# An antibody Fv against an Lrp/AsnC ligand-binding domain

An arginine, long and positively charged, sits in a helix of the Lrp/AsnC ligand binding domain-containing protein from Dactylosporangium darangshiense, with a glutamate one turn before it and another arginine one turn after. This protein was the target, and the binder was an antibody Fv. All structures and effects on binding described here were computed, and none was tested experimentally.

Target sequence: MTSSPATWAGDVQAVVLVRTVDPGAARLQRLLRRVPGVSAAWYLAGDADLLLLVSCQGLPELRRLITRLRIEGGATATTTHLVLRRLDAGADQAS

Starting design: VH: EVQLVESGGGLVQPGGSLRLSCAASGFTFSSYRMTWVRQAPGKGLEWVSYISSSGNYIYYADSVKGRFTISRDNSKNTLYLQMNSLRAEDTAVYYCARVIVTETPDYFDVWGQGTLVTVSS VL: DIQMTQSPSSLSASVGDRVTITCQASQDINIYLNWYQQKPGKAPKLLIYDSSSLQTGVPSRFSGSGSGTDFTFTISSLQPEDIATYYCQQVDFYIYTFGQGTKVEIK

Folding the sequences together gives this model.
Amino acid sequence: MTSSPATWAGDVQAVVLVRTVDPGAARLQRLLRRVPGVSAAWYLAGDADLLLLVSCQGLPELRRLITRLRIEGGATATTTHLVLRRLDAGADQAS
Amino acid sequence: EVQLVESGGGLVQPGGSLRLSCAASGFTFSSYRMTWVRQAPGKGLEWVSYISSSGNYIYYADSVKGRFTISRDNSKNTLYLQMNSLRAEDTAVYYCARVIVTETPDYFDVWGQGTLVTVSS
Amino acid sequence: DIQMTQSPSSLSASVGDRVTITCQASQDINIYLNWYQQKPGKAPKLLIYDSSSLQTGVPSRFSGSGSGTDFTFTISSLQPEDIATYYCQQVDFYIYTFGQGTKVEIK
Repeated sequence: MTSSPATWAGDVQAVVLVRTVDPGAARLQRLLRRVPGVSAAWYLAGDADLLLLVSCQGLPELRRLITRLRIEGGATATTTHLVLRRLDAGADQAS
Repeated sequence: EVQLVESGGGLVQPGGSLRLSCAASGFTFSSYRMTWVRQAPGKGLEWVSYISSSGNYIYYADSVKGRFTISRDNSKNTLYLQMNSLRAEDTAVYYCARVIVTETPDYFDVWGQGTLVTVSS
Repeated sequence: DIQMTQSPSSLSASVGDRVTITCQASQDINIYLNWYQQKPGKAPKLLIYDSSSLQTGVPSRFSGSGSGTDFTFTISSLQPEDIATYYCQQVDFYIYTFGQGTKVEIK
């Protein structure tokens, strides 16, 4: 495999599911653009409204992001899953 | 017991370079984020730069971006600040500090004694 | 950038007096504000983090309050050893801004 767990020397990767009454709110979008380490975000259908891919310096920074999503971004609930490793689903991980 | 000791300050001409060092002892240096803060004579505090424990995340104040480089050597318990293209406005006492990350904001709990950099022709 | 405005720039008070310093942010910073003490010739020392949380080993006469844009730092009974310059500091992720400082002296 050509990739190791990228930046695992102290770095944390997570999937964060977000619920909000207004997923299109400008305050949420401004926050997401300012947060270092949010590499992707998708709107979802179903119980969660957004899915975020996050790479942080450590768990304290991940907790801080979650707190700011609630306080500044208007999130009503968050569910966080730490990434143990990425699976190669048959595609080359070129970047 | 927890100590930070800066060194490398001195007199330099505008356009010159200096490298500051910050020697850490009494704690596990490789587990902590670090920062540099400066204070011009008779003036207030100004944040300069930040580096994560791994060295993979680095941030600079706009006033020094492109001229200063923060780095660390975890095997030597030492933080560095390479200062290039120095200007008179860079004259200050430079402090290193240990960063504590909380669920909310960061703060700087342990500071060194500072090292004076004077940029003068 | 967020600007931090401290008031007053200096003050003089008697031992035992209540001293109040304010810090105003140019925009809402929630509780993301710290207070530092710097005695003459010394490095700064953290007193209060998260607007109101007292750092370990800091005397209870020091306190902080506020959220949003307006913050207050209080010394309930000024002591001779409290002669220093006090700084507020806001944190916006990895951008840190200090107020200009308040010099506190004893009459």

Numbering runs sequentially along each chain rather than by an antibody scheme. The starting design could not be placed reliably on the target.

## 1. Heavy-chain positions 59 and 101

With alanine in place of heavy-chain Tyr59 and leucine in place of heavy-chain Val101, predicted association was disfavored relative to the starting design. The pair removed a ring from CDR-H2 and lengthened a CDR-H3 side chain, but neither design had a dependable pose to explain the decline.

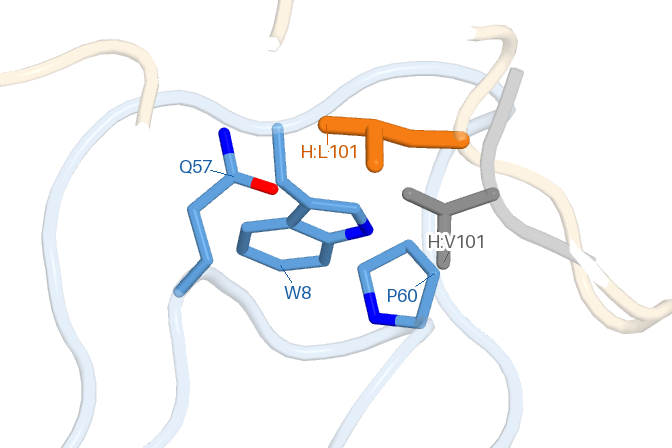
Leucine in place of heavy-chain Val101 near target Trp8, Gln57 and Pro60, with the old binder laid onto the new pose (old side chain gray, new orange, target blue). Dashes in these pictures mark polar contacts in a single prediction; the description keeps to bonds found in a majority of the models.

## 2. Heavy-chain position 50

The variant with serine in place of heavy-chain Tyr50 ranked below the starting design for predicted binding. Serine kept a hydroxyl in CDR-H2 but gave up the ring's bulk and reach. Placement stayed uncertain, so no particular contact could be blamed.

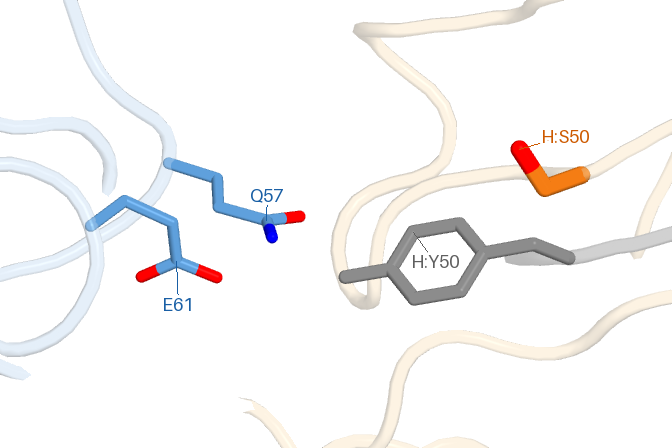
Serine in place of heavy-chain Tyr50, with target Gln57 and Glu61.

## 3. Heavy-chain positions 59 and 103, light-chain position 92

Computationally, a binder with aspartate in place of heavy-chain Tyr59, glutamine in place of heavy-chain Glu103 and leucine in place of light-chain Asp92 compared unfavorably with the start. Charges changed in three loops at once, and no trustworthy interface emerged to separate their effects.

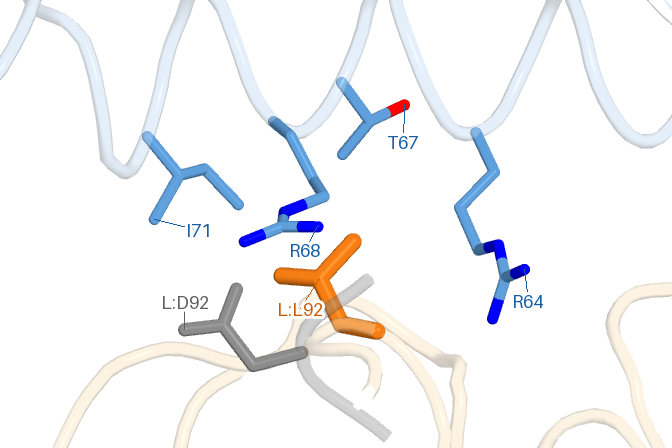
Leucine in place of light-chain Asp92 near target Arg64, Thr67, Arg68 and Ile71, with the old binder laid onto the new pose.

## 4. Heavy-chain positions 54 and 57, light-chain position 32

Leucine in place of heavy-chain Ser54, aspartate in place of heavy-chain Tyr57 and phenylalanine in place of light-chain Tyr32 together moved predicted binding downward. Each removed a hydroxyl, from CDR-H2 or CDR-L1, though the unsettled pose left the cause open.

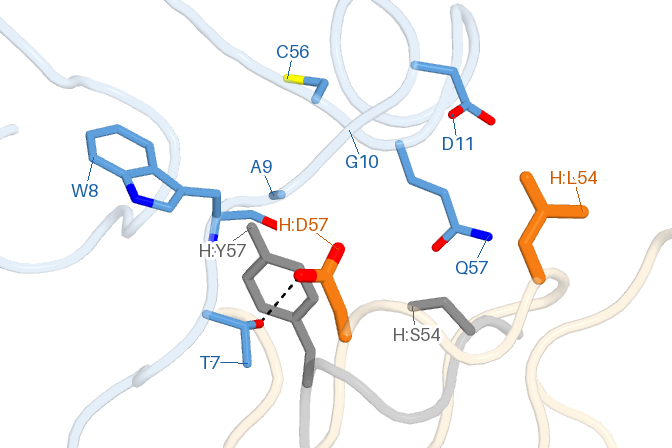
Leucine in place of heavy-chain Ser54 and aspartate in place of heavy-chain Tyr57, with target residues including Trp8, Asp11, Cys56 and Gln57.

## 5. Heavy-chain positions 33 and 101, light-chain position 93

With histidine in place of heavy-chain Arg33, isoleucine in place of heavy-chain Val101 and glutamine in place of light-chain Phe93, the binder was expected to grip more loosely than the start. It gave up a positive charge in CDR-H1 and a hydrophobic ring in CDR-L3, again with no reliable contacts to interpret.

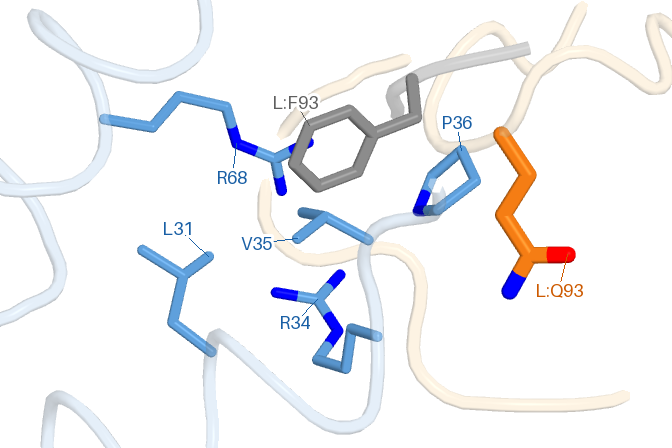
Glutamine in place of light-chain Phe93, with target Leu31, Arg34, Val35, Pro36 and Arg68.

## 6. Light-chain position 94

With phenylalanine in place of light-chain Tyr94, the target was predicted to be bound less well than by the starting design. Only a CDR-L3 hydroxyl was removed, suggesting that it mattered, although the models could not establish a partner for it.

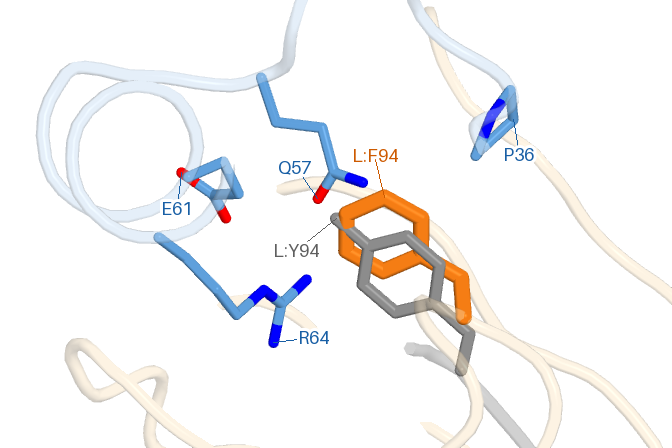
Phenylalanine in place of light-chain Tyr94, with target Pro36, Gln57, Glu61 and Arg64.

## 7. Light-chain position 94

For serine in place of light-chain Tyr94, modeled association was disfavored relative to the start. Neither a ring alone nor a short hydroxyl had matched tyrosine, perhaps because the position needed a polar group with reach. The pose remained too doubtful to confirm this.

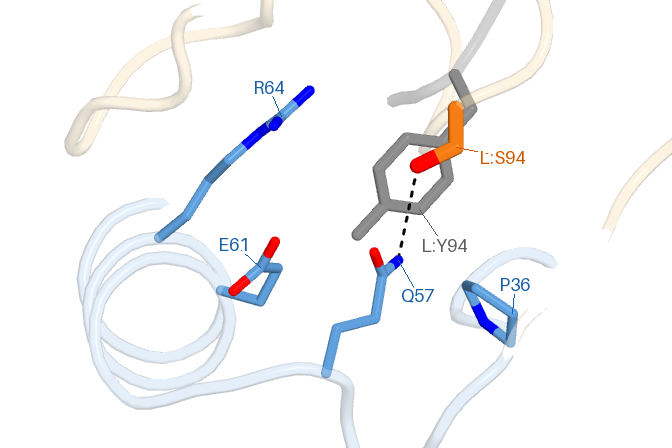
Serine in place of light-chain Tyr94, with target Pro36, Gln57, Glu61 and Arg64.

## 8. Light-chain position 30

Benchmarked against the start, the variant with histidine in place of light-chain Asn30 ranked higher for predicted binding and became the best design so far. A credible pose now appeared, with the CDR-L1 histidine resting against target Glu72 on the helix. Its ring may have offered more packing surface than the amide, though this contact hardly explained the settling of a whole interface.

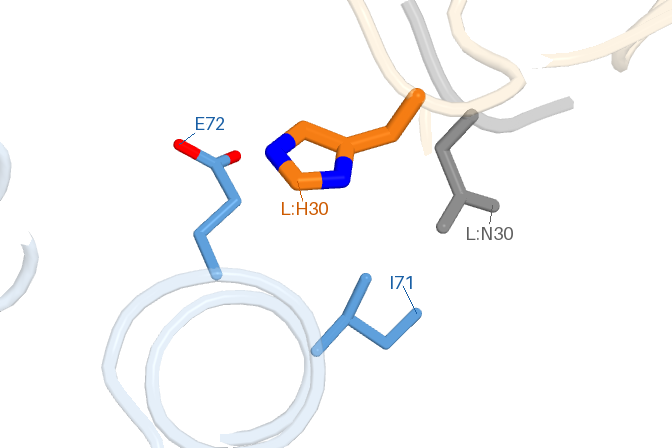
Histidine in place of light-chain Asn30, with target Ile71 and Glu72.

## 9. Light-chain position 32

In the calculations, arginine in place of light-chain Tyr32 bound comparably to the best design so far, and it was not kept. The tyrosine had lain against target Arg68 and hydrogen-bonded to Glu72. Arginine kept the packing and formed a salt bridge with Glu72, but brought positive charge close to target Arg34 and Arg68.

Elsewhere, heavy-chain Arg33 gained a hydrogen bond to target Gln57, and the heavy-chain Thr102 backbone gained one to target Arg64. Light-chain His30 left Glu72, and light-chain Tyr94 lost its bond to Arg64. Gains and costs apparently canceled.

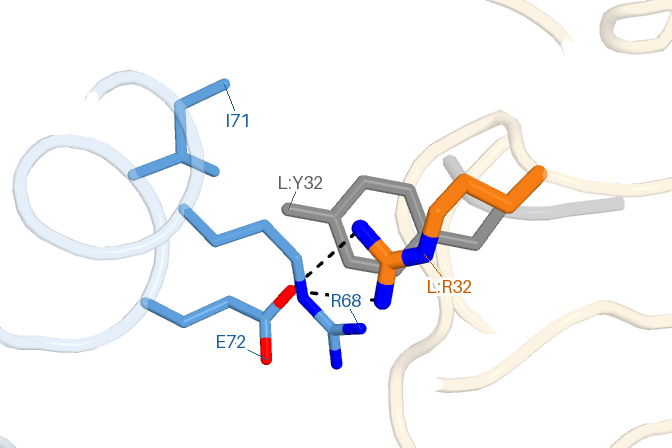
Arginine in place of light-chain Tyr32, with target Arg68, Ile71 and Glu72.

## 10. Heavy-chain positions 57 and 105, light-chain position 32

Phenylalanine in place of heavy-chain Tyr57, isoleucine in place of heavy-chain Pro105 and arginine in place of light-chain Tyr32 moved predicted binding upward, and all three were carried forward. Tyr57 had covered target Cys56 and Gln57, while phenylalanine also reached Asp11 and Ser55, spanning strand and loop residues. Pro105 had only grazed target Arg64, whereas the isoleucine backbone hydrogen-bonded to it, possibly because removing proline freed CDR-H3 to adjust.

Light-chain Arg32 again paired with target Glu72 beside the like-charged Arg68. The surrounding shifts of the previous variant recurred, and heavy-chain Val101 left target Glu61. Since the arginine alone had been neutral, the heavy-chain substitutions probably contributed, but neither was isolated.

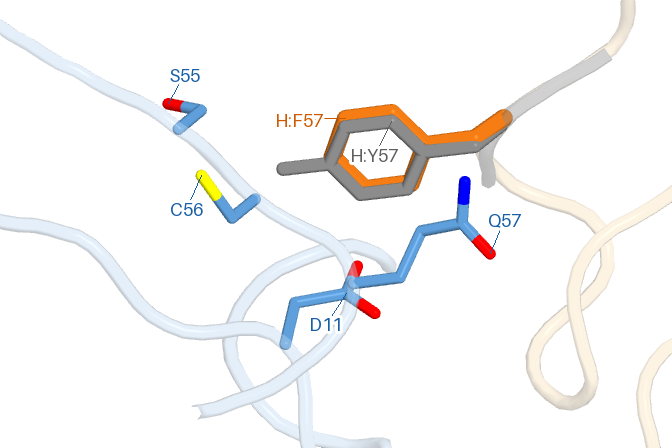
Phenylalanine in place of heavy-chain Tyr57 near target Asp11, Ser55, Cys56 and Gln57, with the old binder laid onto the new pose.

## 11. Light-chain position 32

With glutamate in place of light-chain Arg32, the modeled grip was looser than that of the best design so far, so arginine stayed. Reversing the charge turned repulsion from target Arg68 into a salt bridge, but forfeited the bridge to Glu72, and light-chain Phe93 lost contact with target Arg34. Tyrosine and arginine had both bonded to Glu72, which seemed the more valuable partner here.

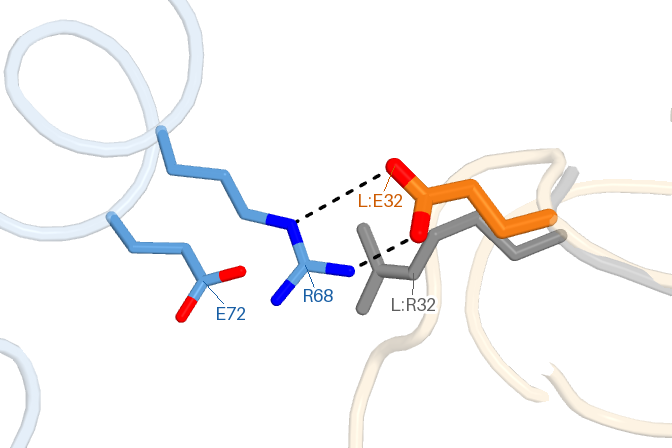
Glutamate in place of light-chain Arg32, with target Arg68 and Glu72.

## 12. Heavy-chain position 57, light-chain position 94

With methionine in place of heavy-chain Phe57 and glutamate in place of light-chain Tyr94, the target was predicted to be bound far worse than by the best design so far, and both were dropped. The model no longer settled on a pose. Both rings had packed against target Gln57, with Tyr94 also hydrogen-bonding to it and contacting Pro36 and Glu61. Losing flat surfaces and putting an acid near Glu61 were both plausible causes.

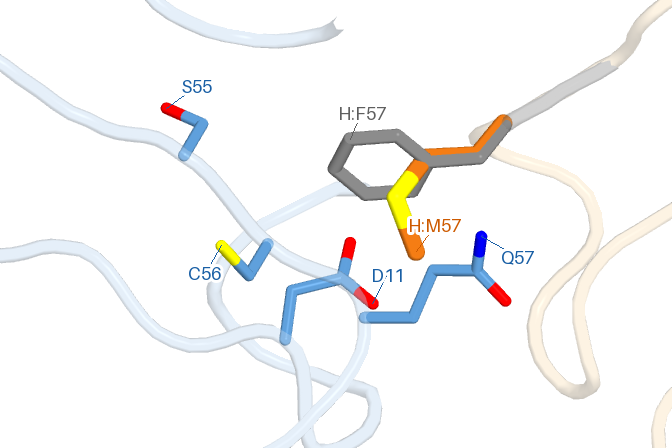
Methionine in place of heavy-chain Phe57 near target Asp11, Ser55, Cys56 and Gln57, with the variant laid onto the earlier design's pose.

## 13. Light-chain position 94

For histidine in place of light-chain Tyr94, predicted association was on par with the best design so far, and tyrosine was retained. Histidine kept the hydrogen bond to target Gln57 and the packing on Glu61, adding a hydrogen bond to the latter. It gave up packing on Pro36 and Gln57, while light-chain Phe93 lost target Arg34. A ring that could hydrogen-bond appeared to suit this position, consistent with the earlier phenylalanine and serine results.

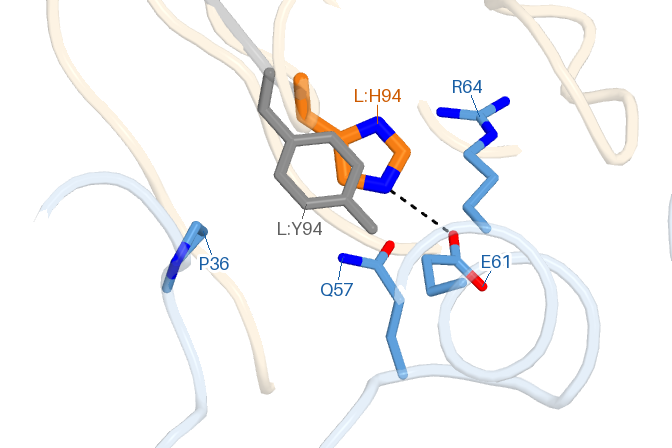
Histidine in place of light-chain Tyr94, with target Pro36, Gln57, Glu61 and Arg64.

## 14. Heavy-chain position 103, light-chain position 91

The variant with glutamine in place of heavy-chain Glu103 and aspartate in place of light-chain Val91 ranked far above the best design so far for predicted binding, and replaced it. Glu103 had formed a salt bridge with target Arg63, whereas glutamine merely brushed Arg64. Val91 had no consistent target contact, but aspartate reached from CDR-L3 to form a salt bridge with Arg64.

Heavy-chain Val101 regained target Glu61, while Gln57 lost its hydrogen bond from heavy-chain Arg33 and its packing with heavy-chain Tyr50. In effect, an acid had moved from Arg63 to Arg64, where heavy-chain Asp106 also paired. That was a plausible source of the gain, though neither substitution was tested alone.

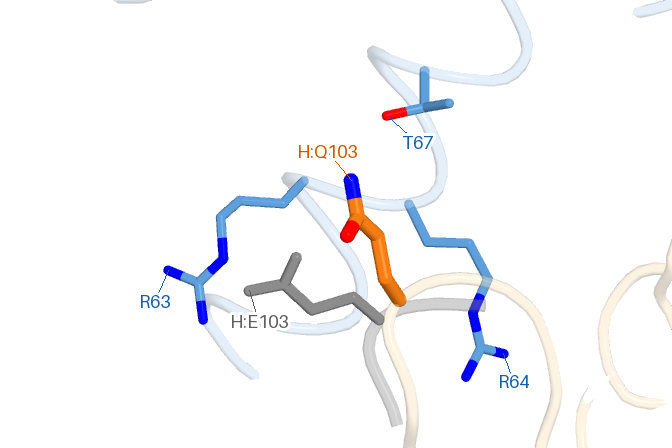
Glutamine in place of heavy-chain Glu103, with target Arg63, Arg64 and Thr67.

## 15. Light-chain position 92

Computationally, valine in place of light-chain Asp92 bound unfavorably compared with the best design so far, and was set aside. The aspartate had formed salt bridges with target Arg34 and Arg68, which valine only skimmed, and neighboring light-chain Phe93 lost its packing on target Leu65. A position between two arginines apparently called for negative charge.

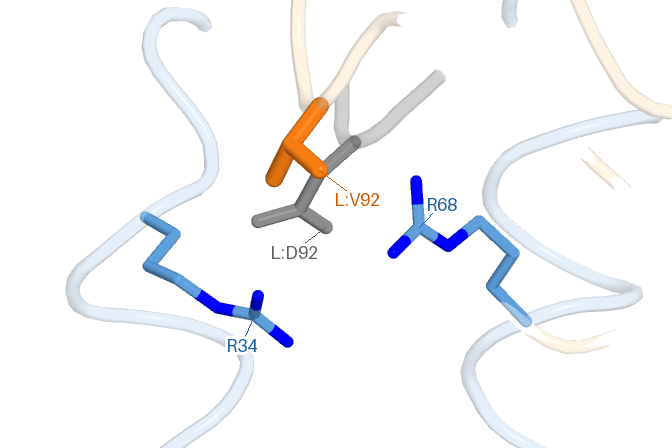
Valine in place of light-chain Asp92, with target Arg34 and Arg68.

## 16. Heavy-chain positions 57 and 106, light-chain position 32

Asparagine in place of heavy-chain Phe57, alanine in place of heavy-chain Asp106 and glutamine in place of light-chain Arg32 sent predicted binding sharply downward from the best design so far, and none was kept. They removed the ring over target Cys56 and Gln57 and the charges that had paired with target Arg64 and Glu72. No dependable pose survived, and the loss could not be apportioned.

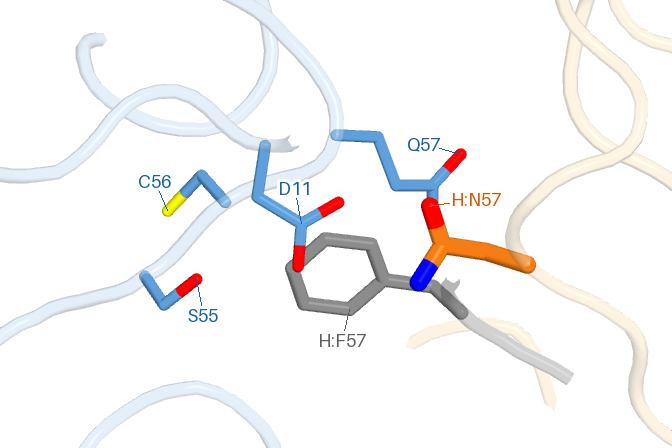
Asparagine in place of heavy-chain Phe57, with target Asp11, Ser55, Cys56 and Gln57.

## 17. Heavy-chain position 104, light-chain positions 32 and 94

With glutamate in place of heavy-chain Thr104, glutamate in place of light-chain Arg32 and leucine in place of light-chain Tyr94, the binder was expected to grip far more loosely than the best design so far, which stood. Placement again became uncertain. Thr104 had scarcely met target Arg64, but Arg32 had paired with target Glu72, and leucine could not reproduce the tyrosine's hydrogen bond to target Gln57. Glutamate at light-chain position 32 had already been unfavorable alone, while the other two contributions remained unknown.

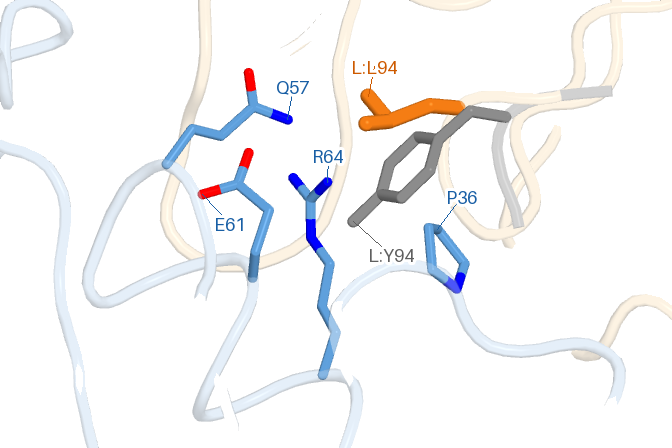
Leucine in place of light-chain Tyr94, with target Pro36, Gln57, Glu61 and Arg64.

## The resulting design

Variant 14 was the best overall, with a confidently modeled interface and far better predicted binding than the start. It carried heavy-chain Phe57, Gln103 and Ile105, and light-chain His30, Arg32 and Asp91.

Final design: VH: EVQLVESGGGLVQPGGSLRLSCAASGFTFSSYRMTWVRQAPGKGLEWVSYISSSGNFIYYADSVKGRFTISRDNSKNTLYLQMNSLRAEDTAVYYCARVIVTQTIDYFDVWGQGTLVTVSS VL: DIQMTQSPSSLSASVGDRVTITCQASQDIHIRLNWYQQKPGKAPKLLIYDSSSLQTGVPSRFSGSGSGTDFTFTISSLQPEDIATYYCQQDDFYIYTFGQGTKVEIK

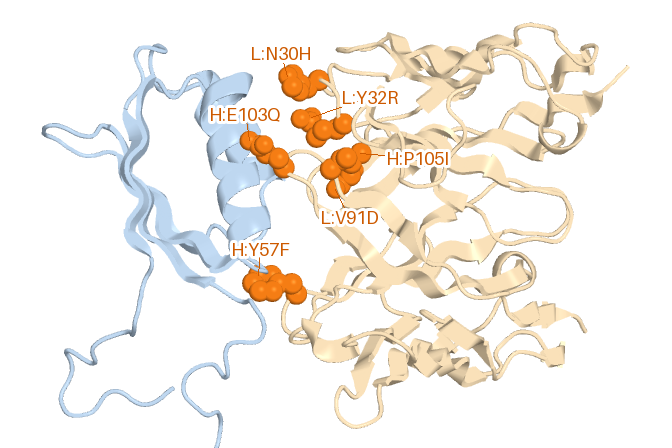
The whole final complex, with the target pale blue, the binder pale orange and side chains that differ from the start as orange spheres.

## What this target wants from a binder

The predictions favored acids aimed at particular target arginines. Arg64 paired with light-chain Asp91 and heavy-chain Asp106, and hydrogen-bonded to the backbone of heavy-chain Thr102 and Ile105. Arg34 and Arg68 shared light-chain Asp92. The target's own acids took complementary partners: Glu61 paired with heavy-chain Arg33, Asp11 hydrogen-bonded to heavy-chain Ser54 and Asn56, and Glu72 was served about equally by arginine or tyrosine at light-chain position 32.

Rings supplied much of the modeled packing. Light-chain Phe93 lay among target Leu31, Val35, Pro36 and Leu65, with heavy-chain Tyr59 also on Pro36. Target Gln57 was enclosed by heavy-chain Phe57 and hydrogen-bonded to heavy-chain Tyr50 and light-chain Tyr94, where histidine did about as well. Histidine was favored over asparagine at light-chain position 30, although its direct contact did not persist.

The predictions argued against an acid at light-chain position 32, a hydrophobic replacement for light-chain Asp92, and anything tried at light-chain position 94 other than a hydrogen-bonding ring. They also disfavored non-aromatic residues at heavy-chain position 57, though these were only tried alongside other substitutions.